Reshaping a minibinder against a bacterial DUF2000 protein

An arginine at the very end of the target chain marked this site, closing a leucine-rich tail beside a small hydrophobic patch. The target was a bacterial DUF2000 domain-containing protein, and the binder was a 79-residue helical minibinder.

Target: MTAADTRIAIVIDPALPAGLLANTIAGIAIGLGSARPALGAVALTDAAGRRTATITNLPVPVLQAPAEVIRGLLLKALPAPEEAVVVPFPAFARSLHVFADYVAAFPDRDLGTESIDGVGLVGPGKWVRSLTGSLKLLR

Starting binder: SSVYRRRFDGATDDEMRQMLRRVVALLPEDSDENRAMKALAREALAKGPGGYDEFFARAEELGLHDAMDFAMVAYNSLP

Predicted starting complex, target first:
């Protein structure tokens, strides 16, 4: 059941080169949307009758932190509240060209010791704020 | 200090003014929350840097979380 105070936050390592940073944010955002389809469950029609899907129905603030801080945040976030979603982007995901290989490798990895380039959260606003409250926005 | 205030740590006065101007100009006036946020943003613009702590404190006190998310994305999006 969606609470009235549902929020999104993405935390990203600002040391990533711009293209990797953008790709990491995009991958996390797709993961959030796939796990929470209600974020974009509206079809739109423009003035000329063209139909499209939508961007997310919630703002997506992007915060920054070093990878070590992101890992700590990730471990605090898990296990997530029932209605919440946590999407990690471990650095090793970037070295695997095929998604099936990433899925197959994941059980052999320990997120508590991996380098974590980013994390996405959607859930109760209080929970999101408590996890991310000390972090500044990306610029 | 306010959670919201810390998220803008490192913002220059010019960046704060640009973000606040976007709140005033672009946040829709279709809710009491948004109207309150726009009023706070106008007050902060009038006061300048000395008014920013009050802006964040009042937004948090009034629970303007949706409108604050708009402000955060506006800041992320500055050139």
């Amino acid at each position: 059941m969606t609470a009235a105070d549902t929020r999104i936050a993405i935390v990203i390592d600002p040391a990533l080169p711009a293209g990797l940073l953008a790709n990491t944010i995009a991958g996390i955002a797709i993961g959030l949307g796939s796990a929470r389809p209600a974020l974009g469950a509206v079809a739109l029609t423009d003035a000329a009758g063209r139909r499209t899907a939508t961007i997310t129905n919630l703002p997506v603030p992007v915060l920054q932190a070093p990878a070590e801080v992101i890992r700590g945040l990730l471990l605090k976030a898990l296990p997530a509240p029932e209605e919440a979603v946590v999407v990690p982007f471990p650095a090793f995901a970037r070295s695997l060209h095929v998604f099936a290989d990433y899925v197959a490798a994941f059980p052999d990895r320990d997120l508590g010791t991996e380098s974590i380039d980013g994390v996405g959260l959607v859930g109760p606003g209080k929970w999101v704020r408590s996890l991310t409250g000390s972090l500044k926005l990306l610029r | 200090s306010s959670v919201y205030r810390r998220r803008f740590d490192g913002a220059t006065d010019d960046e704060m003014r640009q973000m606040l101007r976007r709140v005033v100009a672009l946040l829709p006036e279709d809710s009491d929350e948004n109207r309150a946020m726009k009023a706070l943003a106008r007050e902060a613009l009038a006061k300048g840097p000395g008014g920013y702590d009050e802006f964040f404190a009042r937004a948090e006190e009034l629970g303007l979380h949706d409108a604050m998310d708009f402000a955060m994305v506006a800041y992320n999006s500055l050139p």

All structures and binding outcomes here were predicted by computation, not measured. Each trial changed the current lead, initially the starting binder. Residues belong to the binder unless assigned to the target.

Trial 1. V to P at position 3 and R to F at position 7 altered the first helix. V3 had touched target G133, while R7 had contacted target L63 and hydrogen-bonded to target T132 and L137. The pair seemed to diminish predicted affinity greatly. No reliable pose emerged, and the two effects could not be separated.

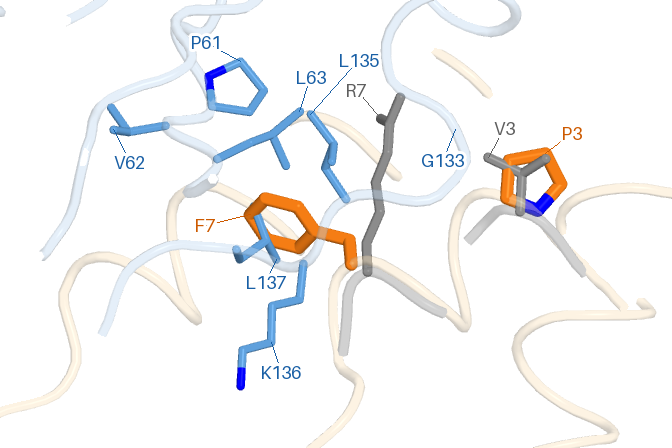
V to P at position 3 and R to F at position 7, overlaid on the earlier pose, with old side chains gray, new ones orange, and target residues including L63, G133 and L137 blue. The close-ups each come from a single predicted structure, whose polar contacts are dashed; the discussion ignores those that don't recur across predictions.

Trial 2. H to D at position 65 and N to Q at position 76 changed the fifth helix. H65 had rested against target R129, and N76 had hydrogen-bonded to the backbone of target V62 and L138. Seemingly, the variant's predicted affinity was lower than the current lead's. Its placement was too uncertain to show why.

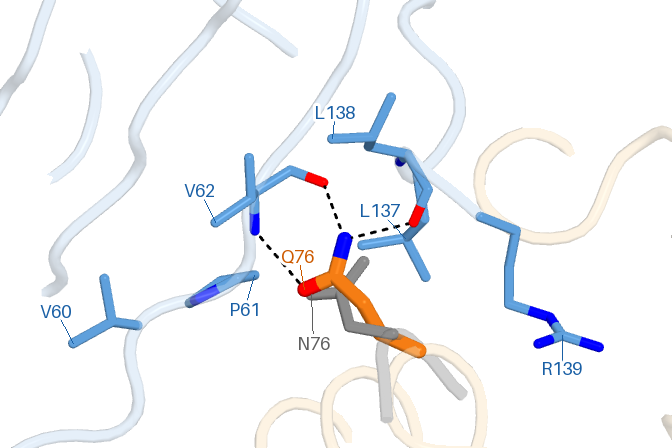
N to Q at position 76, with target V62 and L138.

Trial 3. R to F at position 7 came alone, replacing the arginine beside target L63, T132 and L137. With it in the binder, computed affinity fell steeply. No dependable pose formed, suggesting that this design relied on arginine's side-chain hydrogen bonding, which phenylalanine cannot supply.

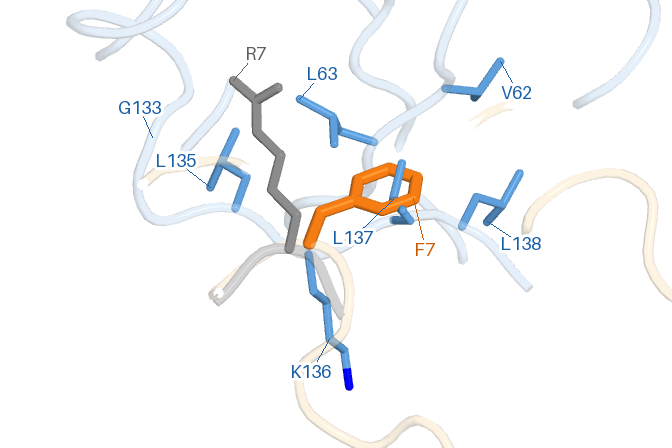
R to F at position 7, overlaid on the earlier pose near target L63 and L137.

Trial 4. N to Q at position 76 lengthened the amide side chain that held the backbone of target V62 and L138. The substitution seemed to diminish modelled affinity. Q76 kept both bonds and also touched target L137, so the contacts did not explain the loss. Perhaps the extra methylene strained the fit.

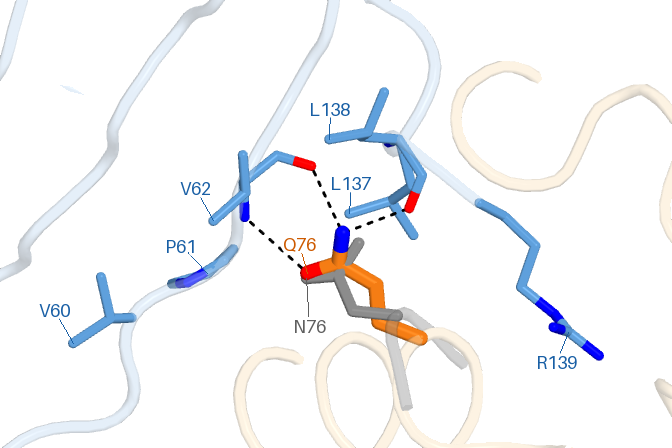
N to Q at position 76, beside target V62, L137 and L138.

Trial 5. H to E at position 65 put an acid where histidine had leaned on target R129. The variant's predicted affinity appeared higher than the current lead's. E65 formed salt bridges with target R7 and R129, so charge complementarity was the likely reason. The substitution was carried forward.

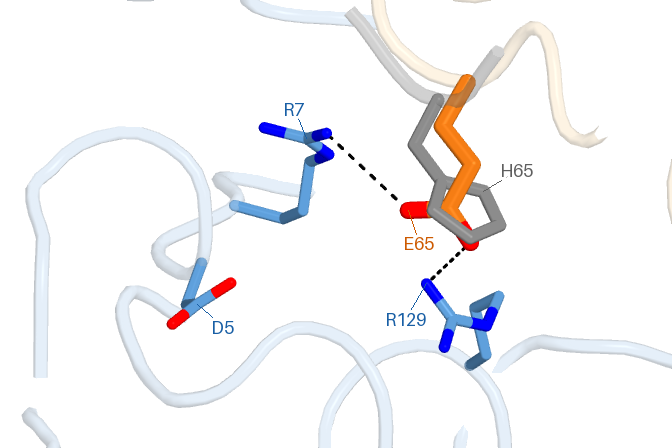
H to E at position 65, with target D5, R7 and R129.

Trial 6. F to I at position 8 accompanied N to I at position 76. F8 had lain against target L137, and N76 had bonded to the target backbone. When both went in, expected affinity dropped sharply. No credible pose remained. Isoleucine cannot reproduce an amide's hydrogen bonds, though losing the aromatic ring may also have mattered.

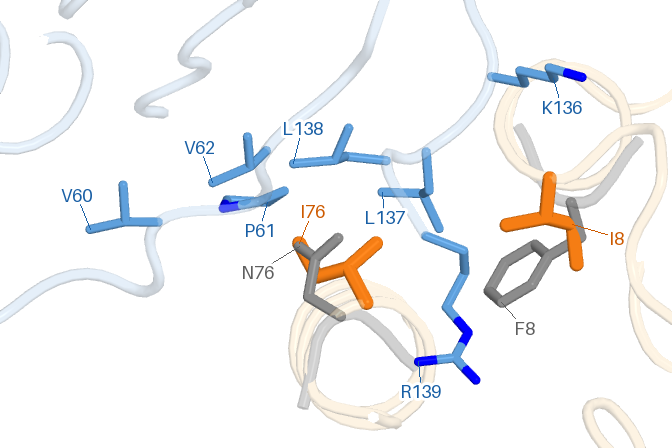
F to I at position 8 and N to I at position 76, overlaid on the earlier pose near target V62, L137 and L138.

Trial 7. R to F at position 7 was paired with V to A at position 73. R7 had met target L63, T132 and L137, while V73 had covered target P59 and P61. Together they seemed to diminish predicted affinity severely. The binding mode was unresolved. Lost hydrogen bonding, poorer cover of the prolines, or both could have contributed.

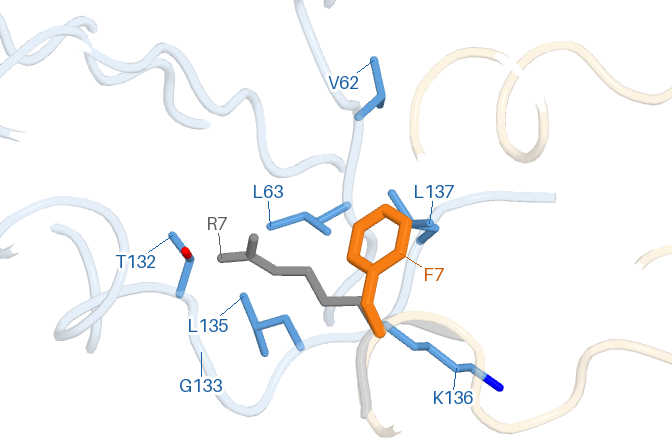
R to F at position 7, overlaid on the earlier pose near target L63, T132 and L137.

Trial 8. L to Q at position 78 changed a loop residue whose backbone had hydrogen-bonded to target R139. Compared with the current lead's, the variant's computed affinity was far lower. Q78 only grazed that arginine, although E15 gained contact with it and R6 reached target S134. Leucine may have helped position the binder's tail for the backbone bond.

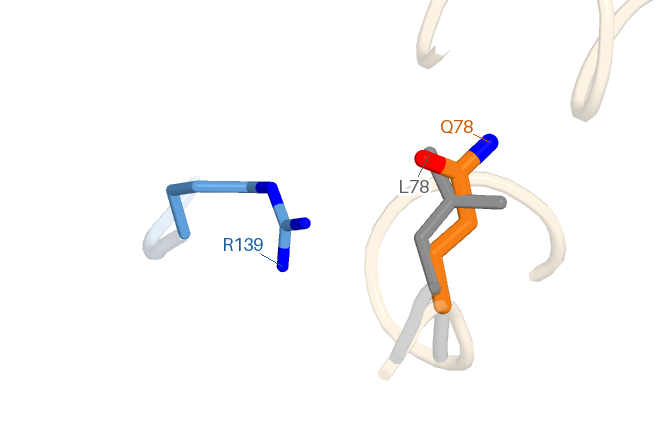
L to Q at position 78, beside target R139.

Trial 9. L to F at position 78 offered a larger hydrophobic group at the same backbone link to target R139. With phenylalanine installed, predicted affinity fell heavily. The complex had no trustworthy pose. Hydrophobicity alone was apparently insufficient, and leucine's shape probably mattered.

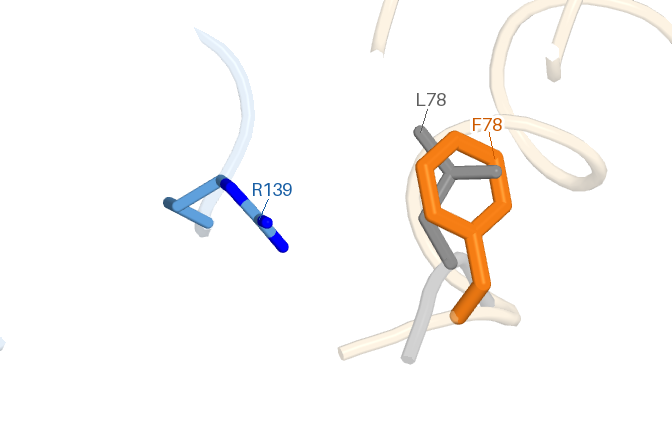
L to F at position 78, beside target R139.

Trial 10. N to Y at position 76 replaced the small amide bonded to target V62 and L138 with a phenol ring. This seemed to diminish modelled affinity greatly. The binder could not be placed reliably, plausibly because tyrosine was too bulky and could not bridge the same backbone groups.

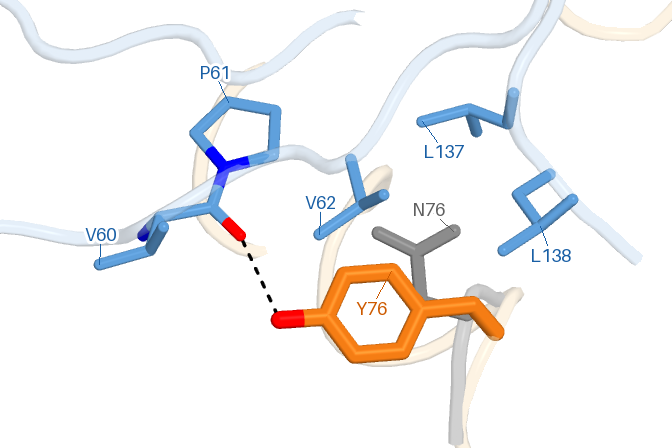
N to Y at position 76, with target V62 and L138.

Trial 11. Y to F at position 4, in the first helix, came with G to D at position 63, in a loop. Neither original residue had touched the target consistently. Seemingly, the variant's predicted affinity was higher than the current lead's. Both new residues brushed target R129, and E60 gained a salt bridge to it. Added negative charge or subtle repacking may have helped, but neither substitution was isolated. Both were kept.

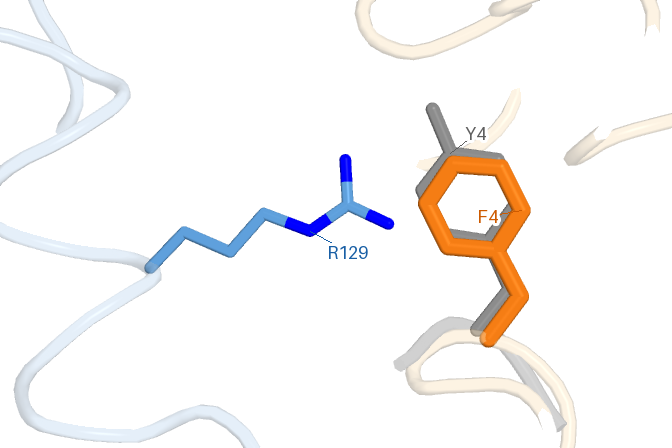
Y to F at position 4, with target R129.

Trial 12. V to P at position 3 removed a valine that now lay against target R129 and G133. When proline went in, computed affinity fell. P3 made only glancing contact with both, and its ring probably filled that space less well or disturbed the start of the helix.

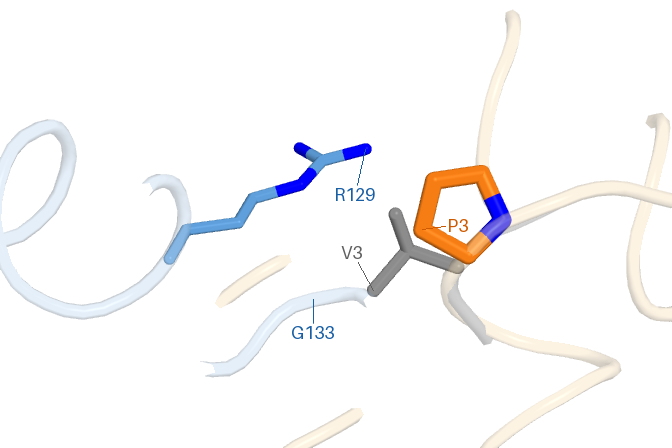
V to P at position 3, with target R129 and G133.

Trial 13. E to R at position 65 reversed the charge that had bridged target R7 and R129, close to target D5. The reversal seemed to diminish predicted affinity drastically. No convincing pose survived. Repulsion from the two target arginines likely outweighed any attraction to the aspartate.

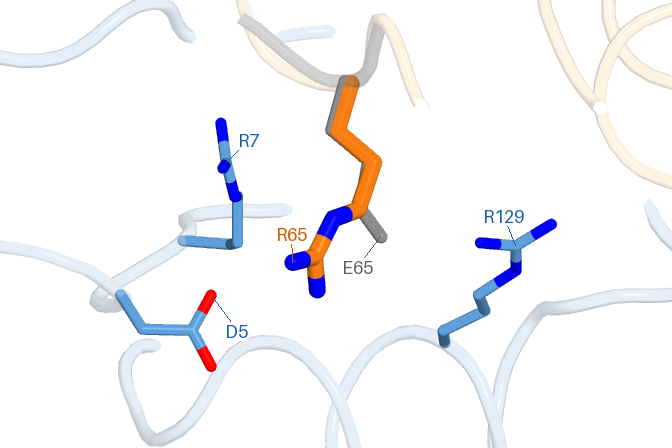
E to R at position 65, overlaid on the earlier pose near target D5, R7 and R129.

Trial 14. D to E at position 9 and N to Q at position 76 lengthened two side chains. D9, in a loop, had touched target K136, and N76 had held target V62 and L138. The variant's expected affinity was much lower than the current lead's. Those contacts persisted, but V73 left target P59 and R6 lost its bond to target G133. New contacts from R6 to target S134 and Y75 to target R139 suggested that the binder had shifted into a poorer fit.

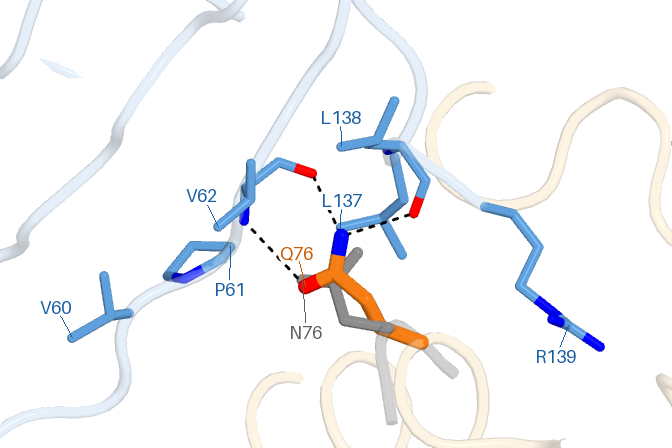
N to Q at position 76, with target V62, L138 and R139.

Trial 15. D to Q at position 9 joined Y to H at position 75. D9 had contacted target K136, and Y75, in the fifth helix, had rested on target L137 and R139. With both in place, predicted affinity fell sharply. Q9 scarcely reached the lysine, H75 kept its partners, and E60 lost its bridge to target R129. The smaller, more polar ring may have covered the target's tail less well, although its effect was not isolated.

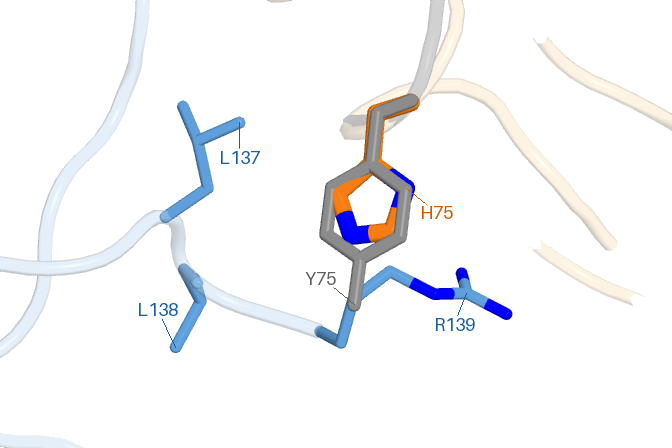
Y to H at position 75, with target L137, L138 and R139.

Trial 16. D to E at position 9 alone extended the acid next to target K136. It seemed to leave modelled affinity about intact and was not kept. E9 still touched the lysine, while R6 gained target S134 and E60 lost its bridge to target R129. This pointed to Q76, alone or in combination, as the liability in trial 14.

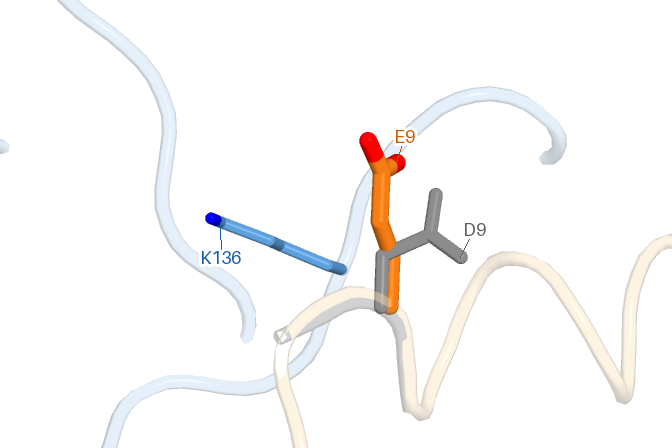
D to E at position 9, beside target K136.

Trial 17. D to V at position 9 removed the charge beside target K136. The variant's predicted affinity appeared much the same as the current lead's, and D9 stayed. V9 hardly met the lysine, implying that this contact contributed little.

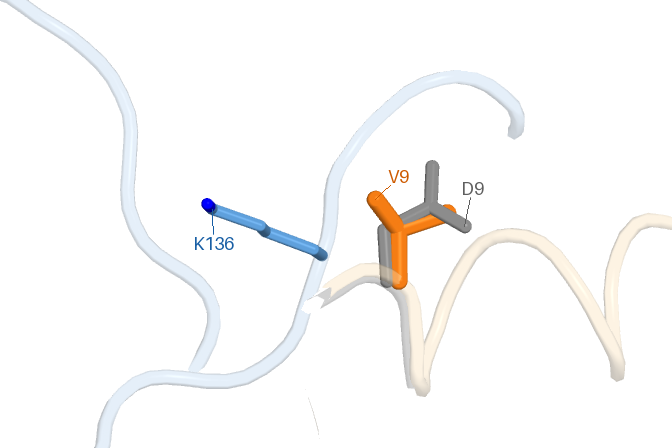
D to V at position 9, beside target K136.

Trial 18. R to F at position 7 replaced an arginine that now contacted target L63 and hydrogen-bonded to target T132, L135 and L137. When it entered the current lead, predicted affinity rose, and it was kept. F7 retained the backbone bond to target L137 and nestled among target L63, R129, G133 and L137. D69 gained a salt bridge to target R129 as V3 and E60 lost their contacts with it, and E65 released target R7. The same substitution had fared badly in trials 1, 3 and 7, all without F4 and D63, so that pair may have created a setting that suited the ring.

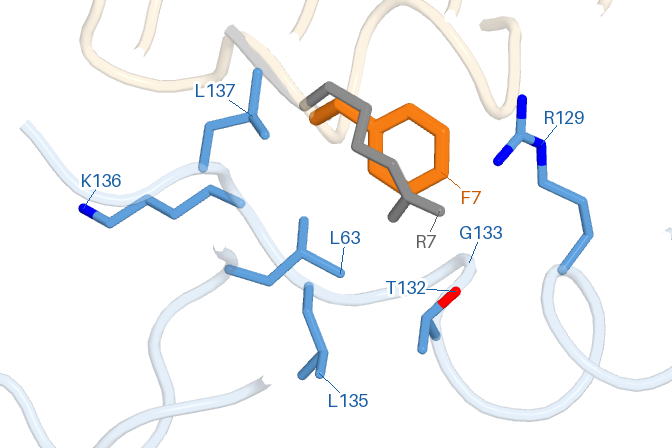
R to F at position 7, with target L63, R129, G133 and L137.

The best design combined F4, F7, D63 and E65, and was predicted to bind far better than the starting binder.

Final binder: SSVFRRFFDGATDDEMRQMLRRVVALLPEDSDENRAMKALAREALAKGPGGYDEFFARAEELDLEDAMDFAMVAYNSLP

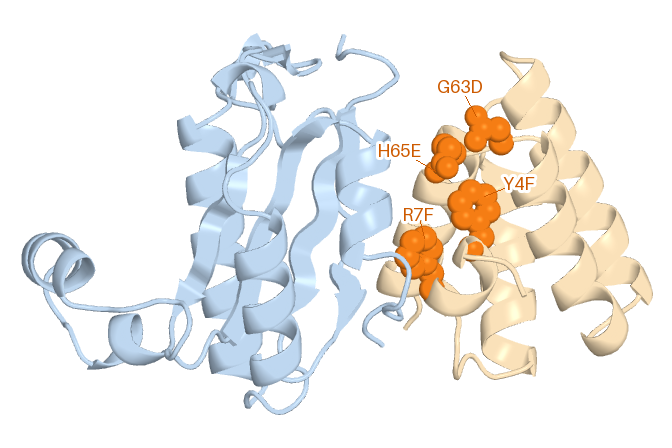
The final complex, with the target pale blue, the binder pale orange, and side chains that differ from the start as orange spheres.

The predictions favored a binder that covered target L137 with F7, F8, M72 and Y75, and the two target prolines with M72 and V73. They preferred a short amide at position 76 to hold the target backbone, and leucine at position 78, whose backbone joined E15 and P79 around target R139. Acids at positions 65, 66 and 69 complemented target R7 and R129, while position 9 tolerated glutamate or valine. The predictions disfavored positive charge at position 65, proline at position 3, and every replacement tried for N76 or L78. Phenylalanine at position 7 was favored only in the design that already carried F4 and D63.